User: How does a nanobody grip a surface that mixes oily side chains with charged ones, when burying the first is favorable and stripping water from the second is costly? The target is a DUF1654 domain-containing protein from Pseudomonas.

Target sequence: MEAHSLDRQSAKTYAALTRRIHAAVHSRLAQAEHQVIIRREPHESQSDWDRLIEEIRDAEVVTITPRPDGSAHLAWYVENEL

Starting nanobody: QVQLQESGGGLVQAGGSLRLSCAASGRTFSLYIMGWFRQAPGKEREFVAAVSWDGSSTYYADSVKGRFTISRDNAKNTVFLQMNSLKPEDTAVYYCAGLNLVRTDVYSDRYDYWGKGTQVTVSS

Predicted complex (target, then binder):
Amino acid sequence: MEAHSLDRQSAKTYAALTRRIHAAVHSRLAQAEHQVIIRREPHESQSDWDRLIEEIRDAEVVTITPRPDGSAHLAWYVENEL
Amino acid sequence: QVQLQESGGGLVQAGGSLRLSCAASGRTFSLYIMGWFRQAPGKEREFVAAVSWDGSSTYYADSVKGRFTISRDNAKNTVFLQMNSLKPEDTAVYYCAGLNLVRTDVYSDRYDYWGKGTQVTVSS
């Protein structure tokens, strides 16, 4: 019961972080440049952030580079449509 | 090892309903657009439906709009396709597929991960 409730709470906080990062990746500038810098906001947990970074690192088309200030640079390749 | 496993297919009468499920394993797909495709014998694989990573956007082929509903439960790493008002022309193998988070070509069949498929047969 309590473990299940904590799992739902963690899923909610992780989903909120994921929604924010997805919006950053799909922003007009990020899509035009095929890159974006992301950073954890103060209200977001380090464990959710670390989990997200691990999931992004597993993506075959995305390169993630940690930065000294704790942010991460995401870059990706998109096939030429022309 | 990444796997997508469809279930819920079967034989159903025209006008009936089926609910397909796609269970993902080997990685979390919470950052992926998830979709359903289908292929009837002798035909090319065609797009059916897709859902954005958080479920807020859904996409449908014209042939299924109003009859099919895609949804997802990221806590269970599962995607669903509710198929109502089924017709004989819906008979096909249905495939679950995943498109990585940076892609925007939702309608193409160039998804990155694919399931093995589940048969749906609609009899008249």

Reply: It has to cover the nonpolar groups while giving any buried polar group a partner. Here the nanobody's three binding loops, CDR1 to CDR3, meet helical stretches of the target and neighboring loops. Numbering runs sequentially along each chain, not by an antibody scheme. All the structures and binding effects are computed estimates that only experiments could confirm.

User: Is L101R+V102P affinity-enhancing, affinity-reducing or affinity-neutral?

Reply: Strongly affinity-reducing, by prediction. In the parent sequence's CDR3, L101 rests against target I56 and hydrogen-bonds through its backbone to H26, while V102 lies against target V25 and W76. The mutant has no reliable docked position. Arginine brings charge to a nonpolar contact and proline constrains the backbone, so either could be responsible.

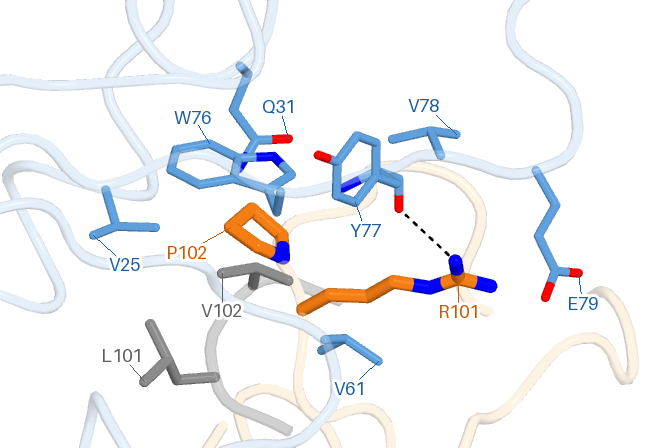
L101R+V102P near target V25, V61 and W76, with old side chains in gray, new ones in orange and target residues in blue. In every panel, a dashed line is a polar contact in that particular model; some don't hold up in repeat predictions, and the text doesn't count them.

User: If S30W+L31N were built, would it bind better than the parent sequence?

Reply: Probably not; it is predicted to fall short. In CDR1, S30 hydrogen-bonds to target E55, and L31 nestles among target T18, L52, E55 and I56. The mutant's placement is uncertain. Tryptophan may be too bulky to replace the serine, and asparagine too polar to replace the leucine.

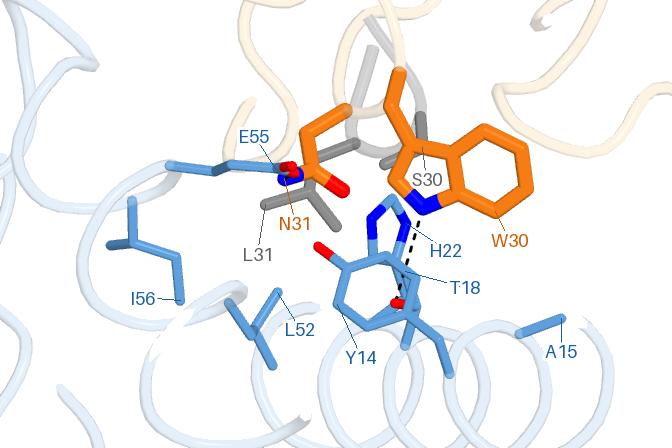
S30W+L31N near target T18, L52, E55 and I56.

User: With R103P, would the binder hold on more firmly?

Reply: No, far less firmly, according to the prediction. R103 in CDR3 only grazes target H26, yet the mutant has no dependable binding mode. So slight a contact cannot explain that. Proline may distort the loop that positions binder L101 and V102.

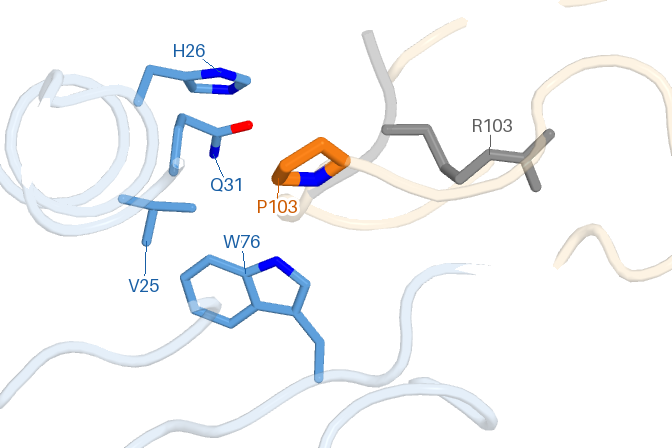
R103P near target V25, H26, Q31 and W76.

User: How would you categorise I33T+D112N?

Reply: Affinity-enhancing, as modelled, so this mutant becomes the parent sequence. Neither position 33 in CDR1 nor 112 in CDR3 touches the target consistently, before or after, and binder T28 loses its contact with target E55. The contacts do not explain the gain. Removing a negative charge might help against an acidic surface, but neither substitution is tested alone.

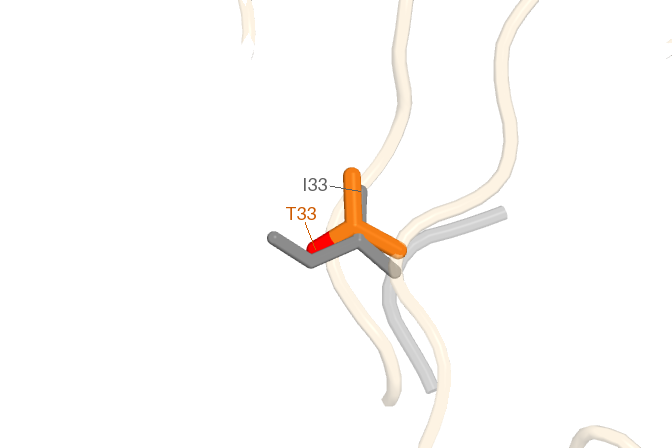
I33T, with no target residue close enough to be drawn.

User: Would Y32I+N100M beat the new parent sequence?

Reply: Probably not; it is expected to fall far short. Y32 in CDR1 hydrogen-bonds to the backbone of target A59, and N100 in CDR3 sits against target V61. No convincing complex emerges for the mutant. Isoleucine cannot make the tyrosine's bond, and methionine may fit poorly, but their effects cannot be separated.

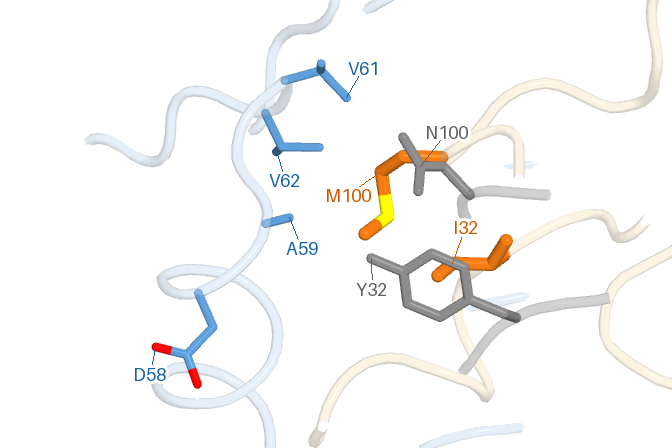
Y32I+N100M near target D58, A59, V61 and V62.

User: Would L101R+V102S tighten the grip?

Reply: No, the predicted grip is much weaker. In this parent, L101 contacts target H22 and I56, V102 covers V25 and W76, and their backbones bond to target H26 and Q31 respectively. The mutant cannot be placed with confidence. Since this happens with serine as well as proline at 102, the shared arginine is a suspect, though serine also gives up nonpolar surface.

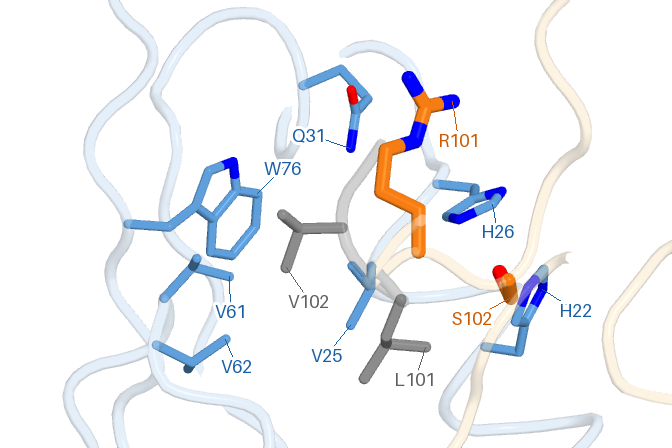
L101R+V102S, laid onto the parent's pose, near target H22, V25, H26 and W76.

User: Which category does R27S+Y32H fall into?

Reply: Affinity-reducing, in the prediction. R27 in CDR1 forms salt bridges with target D58 and E60, lies against both and bonds to the D58 backbone. Serine merely brushes D58, and H32 loses the tyrosine's bond to target A59. Binder T28 regains target E55, while L101 leaves H22. Shorter side chains seem to serve this acidic loop poorly.

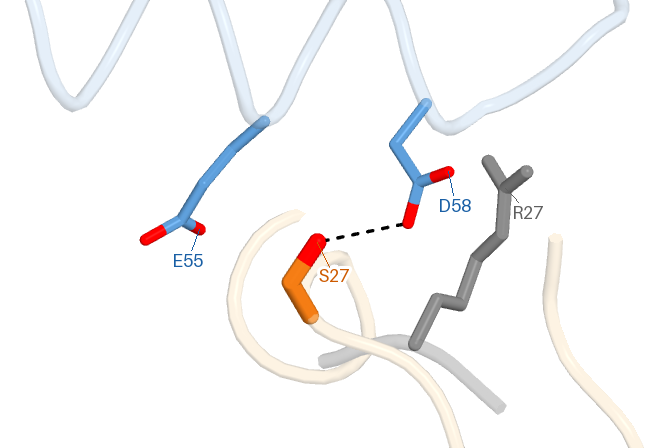
R27S near target E55 and D58, with the parent laid onto the mutant's pose.

User: Assuming R103T were made, would it outperform the parent sequence?

Reply: Probably not; its computed binding is weaker. Threonine skims target H26 just as arginine does, so the contacts offer no explanation. The loss is milder than with proline, which suggests that arginine contributes through charge or loop shape and that proline adds a further penalty.

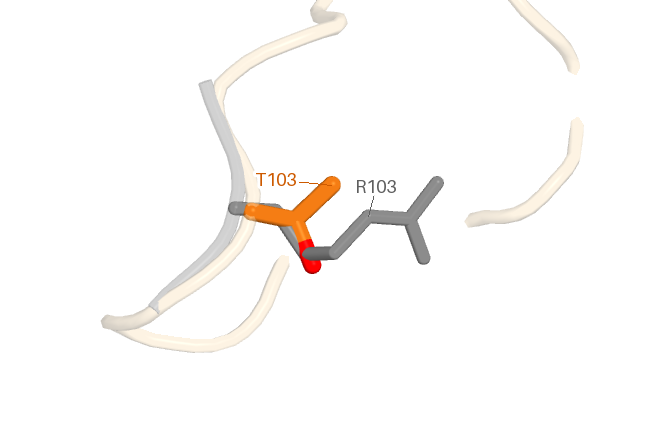
R103T, with no target residue close enough to be drawn.

User: Would the binder hold more firmly with R27S+Y113M?

Reply: No, less firmly, as modelled. S27 does hydrogen-bond to target D58 here, but the arginine's salt bridges are gone. In CDR3, Y113 bonds to target E60, whereas methionine makes no lasting contact. Again binder T28 gains target E55 and L101 loses H22. Target E60 is left without either partner, a plausible cost.

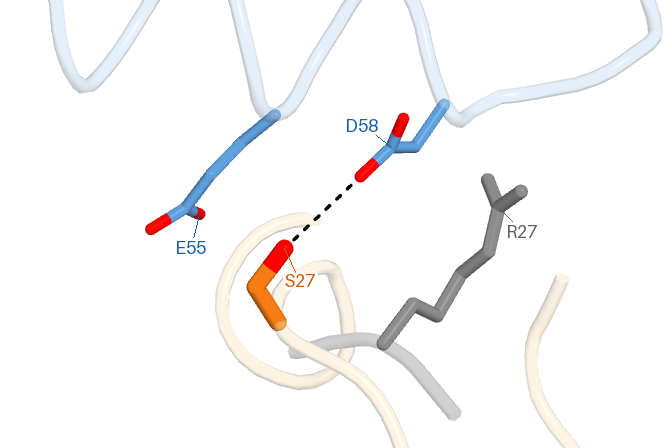
R27S near target E55 and D58, with the parent laid onto the mutant's pose.

User: Is L101D enhancing, reducing or neutral?

Reply: Sharply affinity-reducing, by prediction. The leucine's contacts with target H22 and I56 give way to a complex with no trustworthy arrangement. This lone substitution shows that position 101 matters in itself. Together with the arginine mutants, it suggests that a charge of either sign is unwelcome against this largely nonpolar patch.

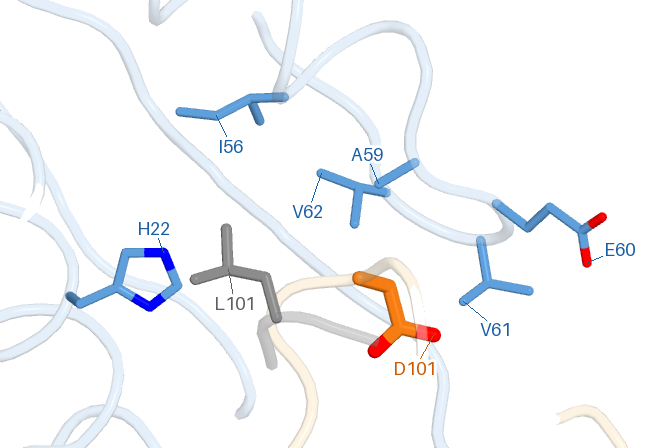
L101D near target H22, I56, E60 and V62.

User: Would a Y32Q+R103S mutant bind better than the parent sequence?

Reply: Probably not; it is predicted to trail. Q32 makes no persistent contact where tyrosine reaches the target A59 backbone, and binder R27 loses its bond to the D58 backbone. S103, like arginine, only grazes target H26. Polarity alone seems not to replace tyrosine, although losing R103 could also account for the drop.

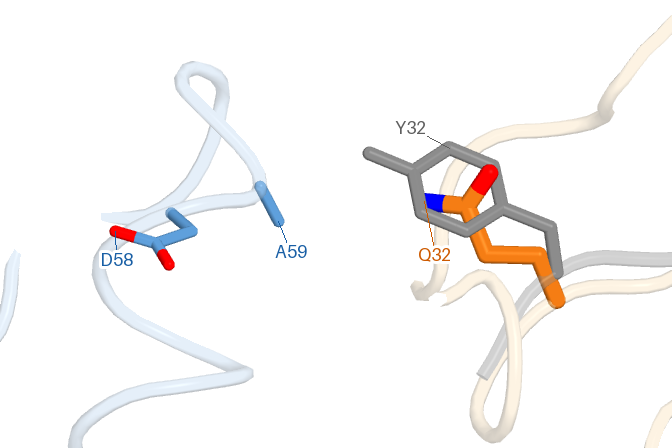
Y32Q near target D58 and A59.

User: Would R27F+Y32R give a firmer hold?

Reply: No, a looser one is expected. F27 gives up the salt bridges to target D58 and E60 and scarcely meets E55. R32 has only glancing contact with target E55 and A59 in place of the tyrosine's hydrogen bond. Binder S30 also loses its bond to target E55, and L31 leaves I56. Moving the positive charge along CDR1 apparently does not preserve its role.

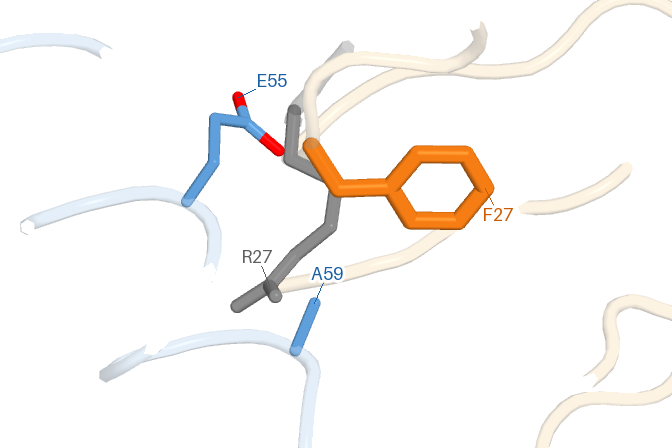
R27F near target E55 and A59, with the parent laid onto the mutant's pose.

User: How does R27Y+Y113N classify?

Reply: Affinity-reducing, as computed. Y27 leans on target D58 but cannot form salt bridges, and N113 loses the tyrosine's bond to target E60. Binder T28 and R110 pick up target E55 and E81, while L31 loses L52. Added contact seems a poor exchange for pairing with the acidic loop.

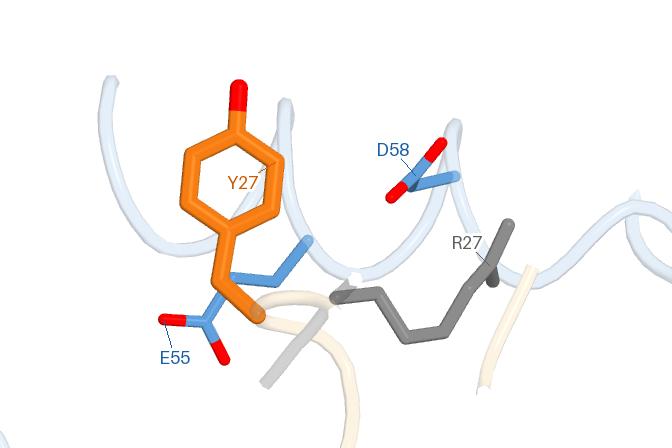
R27Y near target E55 and D58, with the parent laid onto the mutant's pose.

User: If D54V were built, would it beat the parent sequence?

Reply: Most likely yes, by prediction, and it is carried forward. D54 in CDR2 has a salt bridge with target R19, which valine trades for contact with T18. Binder S56 gains target R19 and L101 gains V62. Meanwhile, binder W53 leaves R19, L101 leaves H22, and R27 loses its bond to the D58 backbone. An exposed salt bridge competes with water, so a small nonpolar side chain against the helix may be worth more.

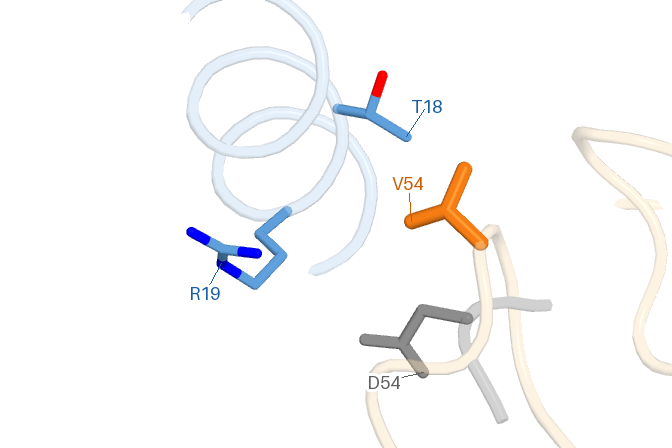
D54V near target T18 and R19.

User: With W53H+N100H, would the binder hold on more firmly?

Reply: Yes, more firmly in the prediction, making this the parent sequence. In CDR2, W53 covers target T18, I21 and H22, while the smaller histidine keeps only H22. In CDR3, N100 touches just target V61, whereas histidine fits among I56, D58, V61 and V62 and bonds to the I56 backbone.

The binder also shifts. Its R27 gains bonds to the target E55 and R57 backbones but loses the E60 salt bridge, and L31 trades target L52 and I56 for T18. H100, a ring that can both fill space and hydrogen-bond, is a tempting explanation, but the gain belongs to the pair.

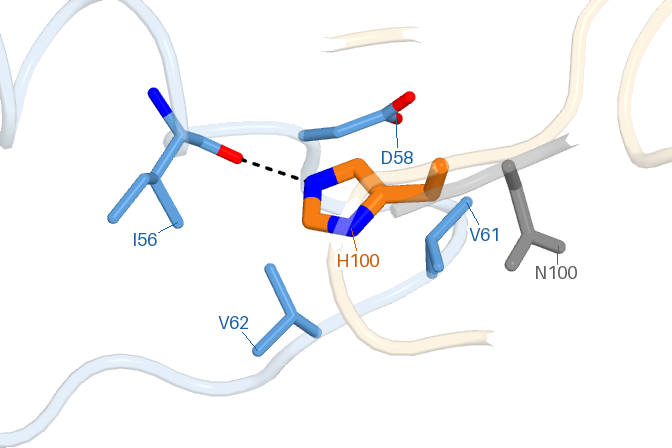
N100H near target I56, D58, V61 and V62.

User: And is L31K enhancing, reducing or neutral?

Reply: Heavily affinity-reducing, by prediction. L31 lies against target T18 and E55, and with lysine there is no credible docked structure. A nearby glutamate might seem to invite a positive charge, but the position probably needs nonpolar contact with the helices, which also fits the earlier mutant containing L31N.

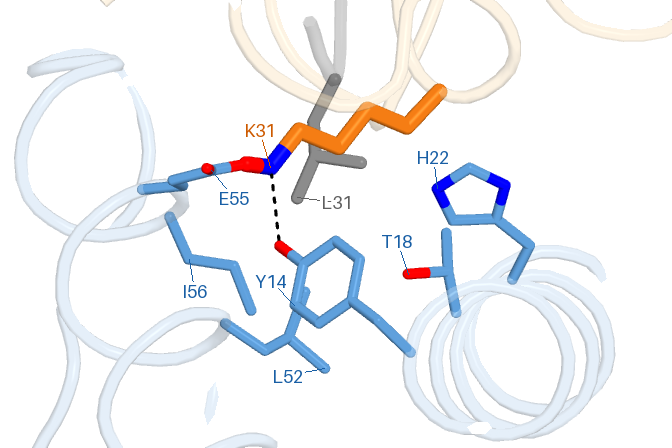
L31K near target T18, L52, E55 and I56.

User: Which design comes out best overall?

Reply: The one carrying I33T+W53H+D54V+N100H+D112N. It is predicted to bind far better than the starting nanobody, and its modelled interface is a confident one.

Final sequence: QVQLQESGGGLVQAGGSLRLSCAASGRTFSLYTMGWFRQAPGKEREFVAAVSHVGSSTYYADSVKGRFTISRDNAKNTVFLQMNSLKPEDTAVYYCAGLHLVRTDVYSDRYNYWGKGTQVTVSS

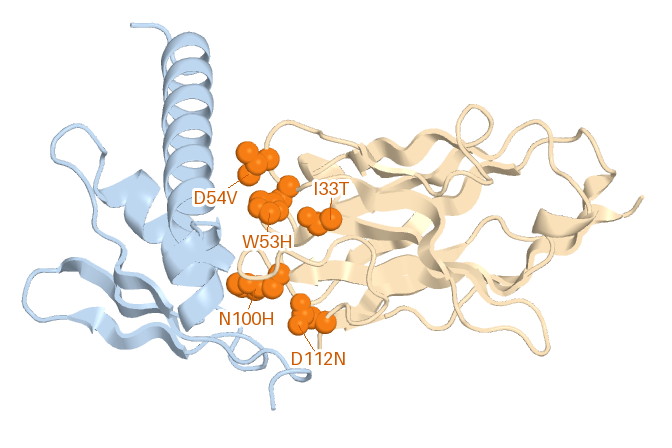
The whole final complex, with the target in pale blue, the binder in pale orange and side chains that differ from the start as orange spheres.

User: So what does this target want from a binder?

Reply: The predictions favor nonpolar contacts bordered by hydrogen bonds. In CDR3, that means L101 against target H22 and I56, V102 against V25 and W76, and their backbone bonds to H26 and Q31. Binder H100 fills the space by target I56, V61 and V62, in a design that also has H53 against H22. Binder L31 covers target T18 and E55, and valine is preferred to aspartate at 54, ending up beside target R19 and H22.

Along the target's acidic stretch, they favor long hydrogen-bond donors. In the final model, binder R27 bonds to the E55 and R57 backbones, and Y32 and Y113 to D58, with the short S30 bonding to E55. Those preferences are less certain, because these residues are only ever replaced in pairs of substitutions. T33 and N112 are likewise supported only together.

The predictions argue against charge at binder positions 31 and 101, and against replacing R103, especially with proline, even though it hardly meets the target.